# Side-chain requirements for an antibody against DndE

A protein surface that mixes charged, amide and hydrophobic side chains poses a problem: a partner must cover the nonpolar patches without stranding polar groups away from water. Such a surface was presented by the helices and loops of DndE, a DNA sulfur modification protein from Halanaerobiales, possibly represented here by a single domain. Every structure and binding verdict below came from computation rather than experiment.

Target sequence: MASRLKTTEKTMEILKDLEQKSNLRPNILARIAINLAIQNSISPDNNDINYDNKGLEFHRQTLFGDYEQLIKSMISQKLNKHLTEEEFFPEITKFYLEEGVKLLESEYNYANNFERFFKNLINK

Starting antibody Fv: VH: EVQLVESGGGLVQPGGSLRLSCAASGYSISLFTMHWVRQAPGKGLEWVARVTAFEGGTSYNQKFKGRFTLSVDNSKNTAYLQMNSLRAEDTAVYYCARLALMWWGQGTLVTVSS VL: DIQMTQSPSSLSASVGDRVTITCRSSQSSSGRNGKDNLHWYQQKPGKAPKLLIYTASYLRSGVPSRFSGSGSGTDFTLTISSLQPEDFATYFCSQYVGGVDTFGQGTKVEIK

Co-folded model of the target and the binder:
Amino acid sequence: MASRLKTTEKTMEILKDLEQKSNLRPNILARIAINLAIQNSISPDNNDINYDNKGLEFHRQTLFGDYEQLIKSMISQKLNKHLTEEEFFPEITKFYLEEGVKLLESEYNYANNFERFFKNLINK
Amino acid sequence: EVQLVESGGGLVQPGGSLRLSCAASGYSISLFTMHWVRQAPGKGLEWVARVTAFEGGTSYNQKFKGRFTLSVDNSKNTAYLQMNSLRAEDTAVYYCARLALMWWGQGTLVTVSS
Amino acid sequence: DIQMTQSPSSLSASVGDRVTITCRSSQSSSGRNGKDNLHWYQQKPGKAPKLLIYTASYLRSGVPSRFSGSGSGTDFTLTISSLQPEDFATYFCSQYVGGVDTFGQGTKVEIK
């Protein structure tokens, strides 16, 4: 059973940049990113993207905190299927993390007020 | 499935007004930046307006000189584009799109003609 | 005013060919995080545009990997590594800079 996940190198760069600008730790930003990807109904089916493992490493418990079962349930509902532990982590989790970090960066570029943007994302 | 559906297009006289709607489903419209983009027949794409995530404000292409107003009704999960003082050059298909222009509706045609 | 210029305006190519389309901006597209805010779209007749590439090089999930984006600053390229019959379309770039979204004039790709 996997207990760790490595991001792509590019996701590490984005997370470190956003950490400096938001003063939020990378594990918090990663949770926000996963939630954004789930809310967009992005599916891992037919994903042609091949992710490297050259980035940040997250321990499973540090990444999810108390929200692991909620996130798993949200993904299962969006995909309309039951997820085994092996399906859920690290592969499906990494898909949502990697896609979500790119979405988070894109929305950050449009934000008019950084403090309001991140505060609202945390509270959602 | 995320969907955006535009409506409210049609034929209108120069100087007239029209309100377009963009109904969102599959997500809350407040979560992501939403855009209006138009395309005149046989022409390229032109950004019209946007509202940023979490009702973070509206921005407009200055070309329209305050003639167009974007608003959002969260209770109906719908954005609106109010278009006033319409001109023939405003004839176009109007699209709504969200999240770095990643999801687009099918568009609604506005024809401004005598 | 920001201007986006695509080259070529149109092209014809055979199935299997490598196709490149360039987009040049009058102003650097760097965003708040230093990343380029440049995006590529495909549009087929009678349909809405479809995002292929965002932030210069991020492939949208579900888009075939034969599509790729590259470049930085003011010069950007969309590449189709092996053209397929379904890739007949018009391609647009867009940029977000200074609070404004600007689109290129488009490139029509015709398949022989």
């Amino acid at each position: 059973m996997a207990s760790r996940l490595k991001t792509t190198e590019k996701t590490m760069e984005i997370l470190k940049d956003l950490e400096q600008k938001s003063n939020l730790r990378p594990n918090i930003l990663a949770r926000i990113a996963i939630n954004l990807a789930i809310q967009n109904s992005i599916s891992p089916d037919n994903n042609d993207i091949n992710y490297d493992n050259k980035g940040l490493e997250f321990h499973r418990q540090t990444l999810f905190g108390d929200y692991e079962q909620l996130i798993k349930s949200m993904i299962s509902q969006k995909l309309n299927k039951h997820l085994t532990e092996e399906e859920f982590f690290p592969e499906i989790t990494k898909f949502y993390l990697e896609e979500g970090v790119k979405l988070l960066e894109s929305e950050y570029n449009y934000a008019n007020n950084f403090e309001r943007f991140f505060k609202n994302l945390i509270n959602k | 499935e995320v969907q955006l559906v535009e409506s409210g297009g049609g034929l209108v006289q120069p100087g007239g007004s029209l309100r377009l709607s963009c109904a969102a489903s599959g997500y809350s419209i407040s979560l992501f930046t939403m855009h209006w983009v138009r395309q005149a027949p046989g022409k390229g794409l032109e950004w019209v307006a946007r509202v940023t995530a979490f009702e973070g404000g509206t921005s407009y292409n200055q070309k329209f000189k305050g003639r167009f107003t974007l608003s959002v009704d969260n209770s109906k999960n719908t954005a609106y584009l109010q278009m006033n003082s319409l001109r023939a050059e405003d004839t176009a298909v109007y699209y709504c799109a969200r999240l770095a222009l990643m999801w687009w509706g099918q568009g609604t045609l506005v024809t401004v003609s005598s | 005013d920001i201007q986006m210029t695509q080259s070529p305006s149109s092209l014809s190519a055979s199935v299997g060919d490598r196709v490149t389309i360039t987009c040049r901006s009058s102003q650097s597209s760097s965003g708040r995080n230093g990343k380029d805010n440049l995006h590529w779209y495909q549009q087929k007749p009678g349909k809405a545009p479809k995002l292929l590439i965002y932030t210069a090089s991020y492939l949208r999930s579900g888009v075939p990997s034969r599509f790729s984006g590259s470049g930085s600053g003011t010069d950007f390229t969309l590449t189709i590594s092996s053209l397929q019959p379904e890739d007949f379309a018009t391609y647009f770039c867009s940029q977000y800079v200074g609070g404004v979204d600007t689109f290129g004039q488009g490139t029509k790709v015709e398949i022989k």

Antibody residues carry H: or L: for the heavy or light chain, numbered sequentially along each, and target residues carry no prefix. Each design was built on and compared with the working design, the best so far.

## The CDR-H1 and CDR-L1 loops

For H:F32V, the predicted binding verdict was neutral, and the starting sequence remained the working design. The phenylalanine in CDR-H1 had rested against L36, N40 and E107, whereas valine reached only E107. H:L99 picked up contact with N40, perhaps offsetting the loss.

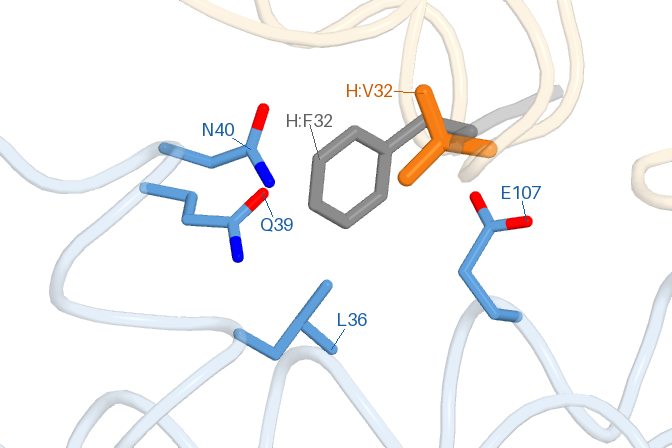
H:F32V near L36, N40 and E107, with the old side chain gray, the new one orange and target residues blue. Here and below, any dashes link polar atoms that lie close in one sampled model; only those that persist from model to model count as bonds in the text.

With L:K35R in place, the antibody was predicted to bind more tightly, and this became the working design. The CDR-L1 lysine had paired with E13 and lain against E105. Arginine formed salt bridges to both and also touched I14, suggesting that its broad guanidinium group was better able to span this acidic patch.

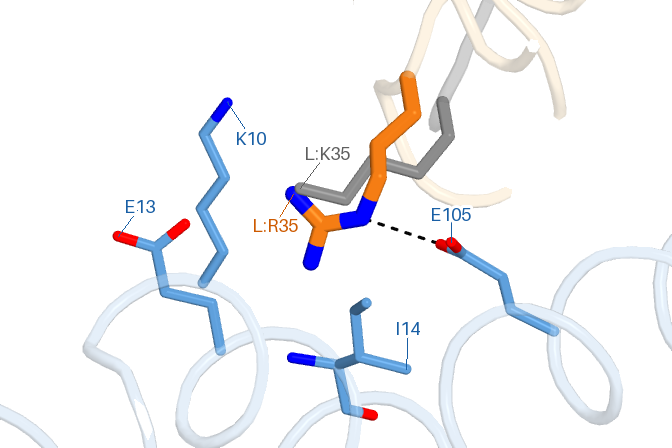
L:K35R beside E13, I14 and E105.

The H:T33S design was likely to bind far less avidly than the working design. Serine preserved both the backbone and side-chain hydrogen bonds from CDR-H1 to E107 but lost contact with Y110. The missing methyl group may have contributed, although so small a change hardly explained the size of the decline.

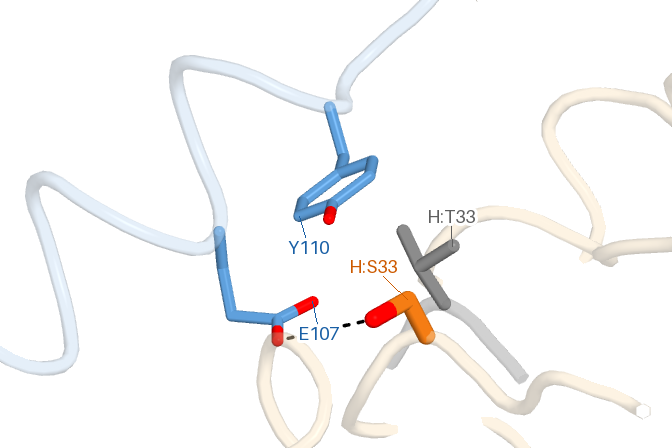
H:T33S beside E107 and Y110.

## The central helix and the loop beyond Y110

For H:L99F with H:M102F, the computed verdict was favorable, and both were carried forward. In CDR-H3, the ring at H:99 retained leucine's contacts with L103 and E107 while exchanging N40 for L36. The ring at H:102 kept methionine's contact with L103 and added S106. Broad aromatic faces plausibly covered the target's leucines more fully, but neither substitution was tested alone.

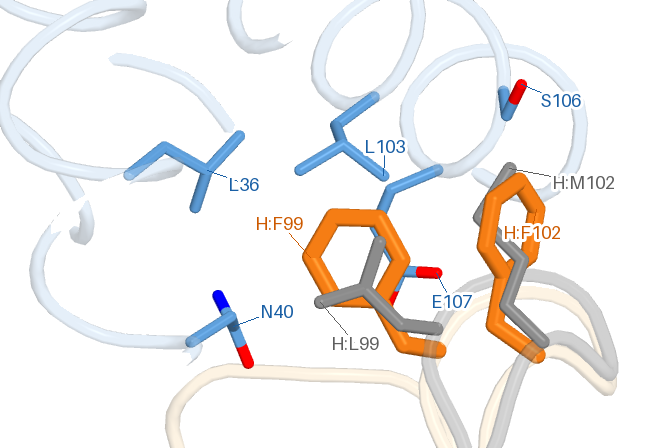
H:L99F and H:M102F near L36, L103, S106 and E107.

Once H:T33S was combined with L:Y96L, modelled binding was looser. Serine again kept its hydrogen bonds while giving up threonine's packing, now against both E107 and Y110. In CDR-L3, leucine maintained tyrosine's contact with Y110 and added N109. H:A100 also lost its backbone hydrogen bond to E107, and the cost could not be divided between the substitutions.

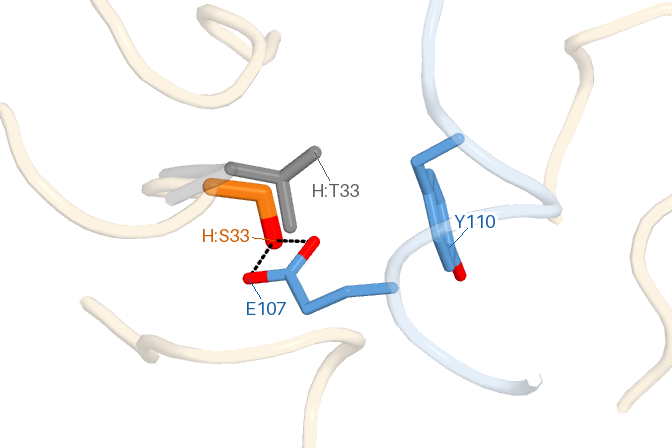
H:T33S, from the design that also carried L:Y96L, beside E107 and Y110.

The design pairing H:T33S with H:F54Y was expected to bind about as well as the working design, which was retained. Serine shed the same packing, while tyrosine in CDR-H2 reproduced phenylalanine's contacts with A111, F117 and N120. Neighboring H:E55 gained contact with R116. The cost of serine thus seemed to depend on context, though compensation by tyrosine was not established.

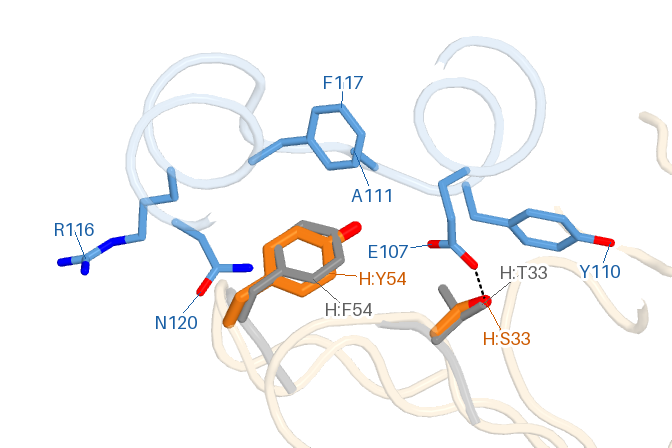
H:F54Y and H:T33S near E107, Y110, A111, F117 and N120.

For H:E55W, the predicted verdict was strongly unfavorable. This CDR-H2 glutamate had lain along A111, N112 and N113, hydrogen bonding to the backbone of both asparagines and the side chain of N112. Tryptophan made no persistent contact. A carboxylate can accept hydrogen bonds from several amides at once, a role the indole presumably could not fill.

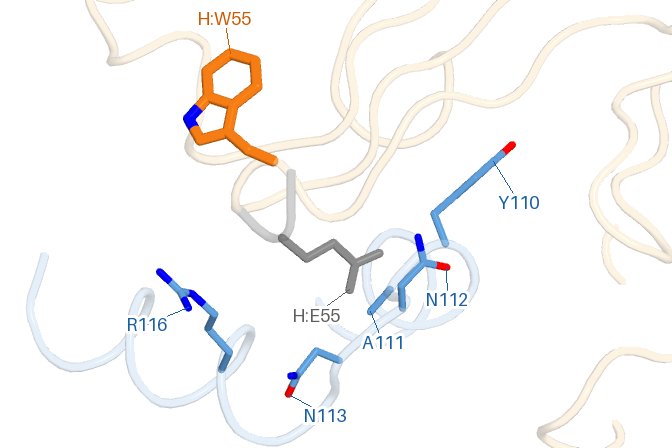
H:E55W near A111, N112 and N113.

## Polar contacts and the CDR-H3 junction

With L:N37L introduced, the antibody was predicted to bind more loosely. The CDR-L1 asparagine had hydrogen bonded to N109, whereas leucine merely rested against it. Since the two side chains are similar in size, the loss probably reflected a target amide deprived of its polar partner.

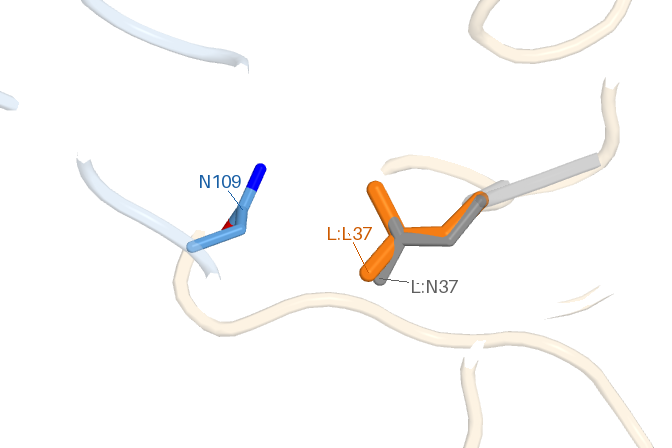
L:N37L beside N109.

The H:S30N design was likely to bind much less avidly than the working design. The CDR-H1 serine had hydrogen bonded to N120 through its backbone, but asparagine held no lasting contact. H:T33 also lost packing against E107, and H:F54 and H:E55 against A111. Because the lost hydrogen bond came from the main chain, a shift in loop position seemed plausible.

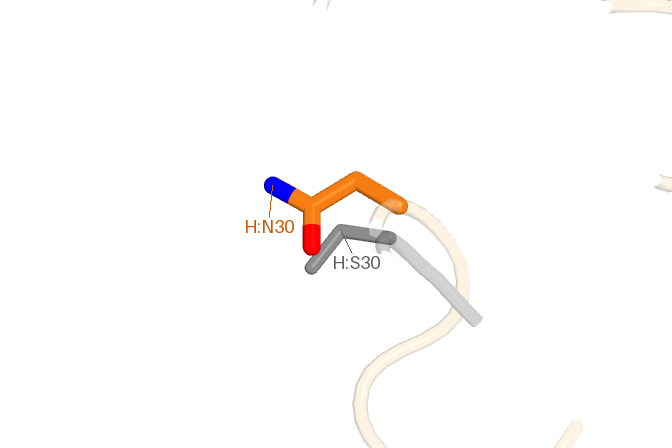
H:S30N, with no target residue close enough to be drawn.

For H:A100T, the computed verdict was heavily unfavorable. Alanine in CDR-H3 had nestled against S106 and Y110, with its backbone hydrogen bonded to E107. Threonine kept only S106, and H:F32 and H:T33 lost their packing against E107. The branched side chain apparently needed more room than this junction offered.

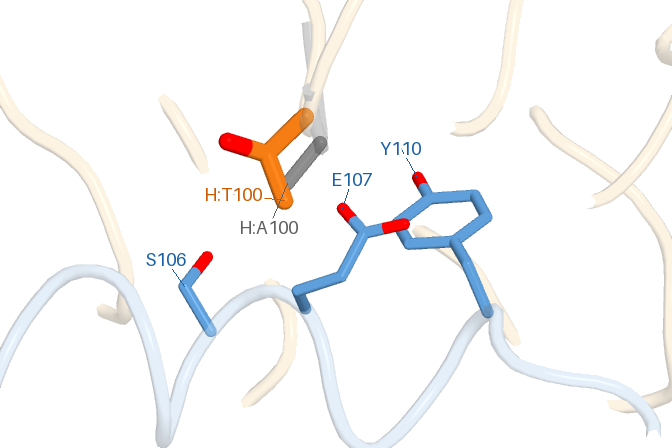
H:A100T among S106, E107 and Y110.

Once L:R35N was made, predicted binding weakened. In the working design, arginine now bridged D17 and E105 and lay against I14. Asparagine offered only hydrogen bonds to K10 and E105. Together with the earlier lysine comparison, this suggested that both positive charge and the reach to engage several acids mattered.

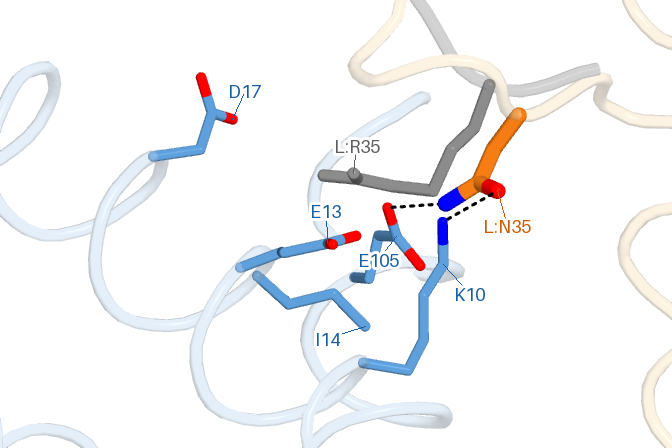
L:R35N near K10, I14, D17 and E105.

The H:A100R design was expected to bind far less avidly than the working design. No reliable bound arrangement emerged, so arginine's contacts could not be compared with those of alanine at S106, E107 and Y110. The result was consistent with the crowding inferred for threonine.

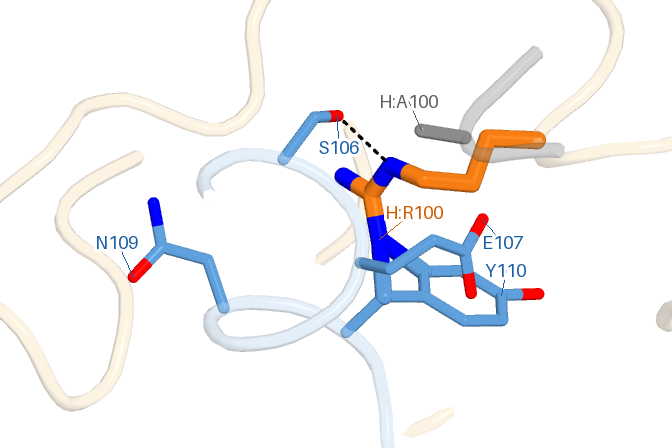
H:A100R near S106, E107 and Y110.

## The flanks of the interface and the surroundings of Y110

For H:F54V with L:Y54Q, the predicted verdict was unfavorable. Valine retained N120 but lost the ring's contacts with A111 and F117. In the light-chain framework, glutamine preserved tyrosine's packing on K102 and added hydrogen bonds to S106 and the K102 backbone. These gains may have been outweighed by the lost aromatic surface, although the two effects were not separated.

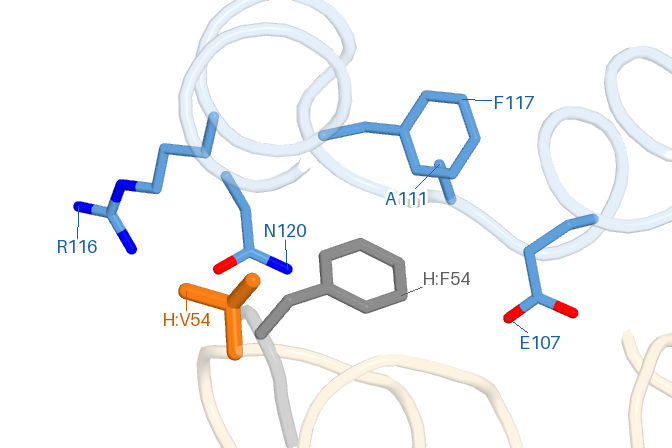
H:F54V near A111, F117 and N120.

With L:N33K and L:L59F together, the antibody was modelled to bind more loosely. In CDR-L1, lysine traded asparagine's hydrogen bonds to E105 and N109 for a salt bridge to D17, already a partner of L:R35. In CDR-L2, phenylalanine lost leucine's contact with I49 and only grazed E99. Either loss could have been responsible.

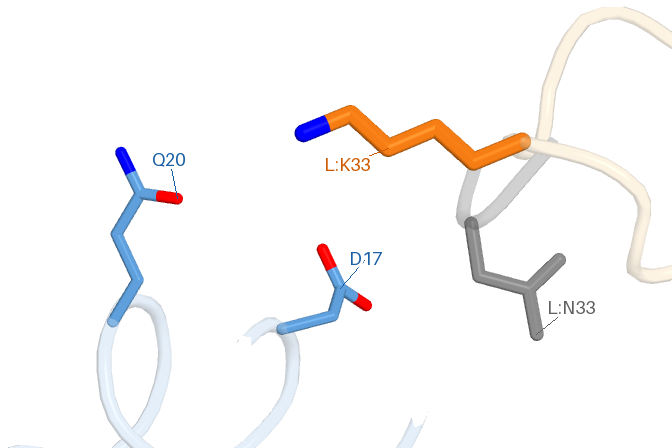
L:N33K near D17 and Q20, with the old binder laid onto the new pose.

The H:L101Y design was likely to bind much less avidly than the working design. Both leucine and tyrosine at this CDR-H3 position only brushed Y110, so direct contacts did not explain the result. Packing was lost elsewhere, at E107 and A111, suggesting that the larger ring disturbed neighboring loops.

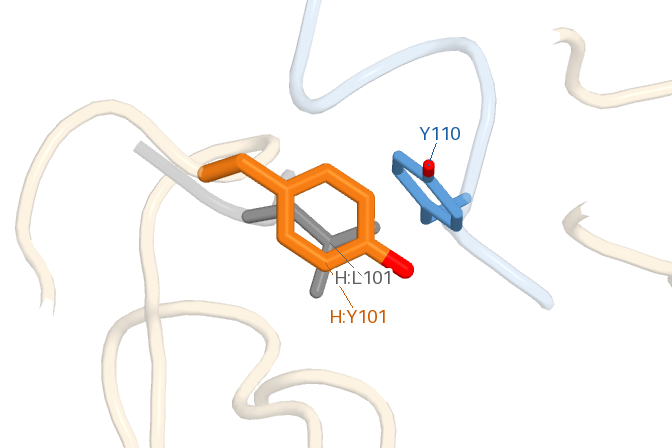
H:L101Y near Y110.

For H:T52S with L:Y54W, the computed verdict was strongly unfavorable. Serine in CDR-H2, like threonine, made only marginal contact with Y110, while tryptophan kept tyrosine's contact with K102 and added S106. However, H:F99 parted from L36, H:T33 lost packing on E107, and H:F54 left A111. The interface seemed to have shifted, though neither substitution could be singled out.

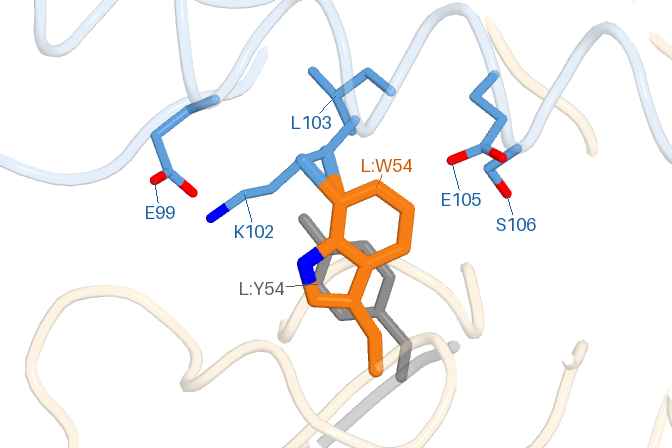
L:Y54W near K102 and S106.

## What the DndE surface favored

The best design overall carried L:K35R, H:L99F and H:M102F. It was predicted to bind far better than the starting antibody, with a confidently modelled interface.

Final sequence: VH: EVQLVESGGGLVQPGGSLRLSCAASGYSISLFTMHWVRQAPGKGLEWVARVTAFEGGTSYNQKFKGRFTLSVDNSKNTAYLQMNSLRAEDTAVYYCARFALFWWGQGTLVTVSS VL: DIQMTQSPSSLSASVGDRVTITCRSSQSSSGRNGRDNLHWYQQKPGKAPKLLIYTASYLRSGVPSRFSGSGSGTDFTLTISSLQPEDFATYFCSQYVGGVDTFGQGTKVEIK

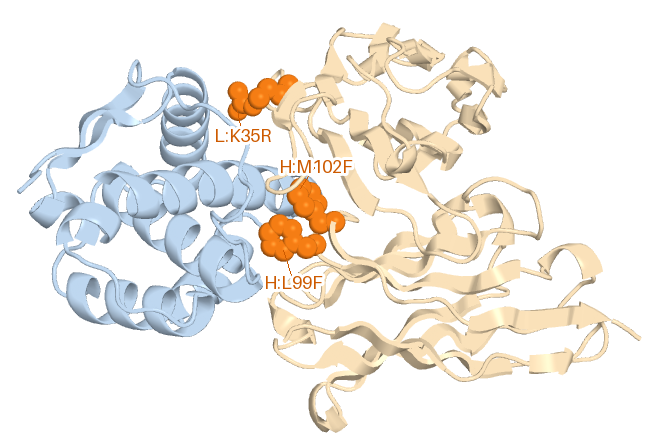
The final complex, with the target pale blue, the binder pale orange and side chains that differ from the start shown as orange spheres.

The predictions favored arginine at L:35, facing E105 and the acids around I14, and the pair of phenylalanines at H:99 and H:102 over L36, L103 and S106. They supported keeping small side chains at H:100, where alanine fitted against S106 and Y110, and at H:30, where the serine backbone met N120. Polar target groups appeared to need matched partners: glutamate at H:55 for the N112–N113 loop, asparagine at L:37 for N109, and possibly asparagine at L:33. Threonine was the safer choice at H:33 beside E107, and an aromatic ring at H:54 beside F117, although evidence for the latter came only from paired substitutions. H:32 tolerated a smaller side chain in the starting design.

The changes to avoid, according to these models, were added bulk at H:30, H:100 or H:101, loss of the charge at L:35, and hydrophobic replacements for side chains that hydrogen bonded to the target's amides.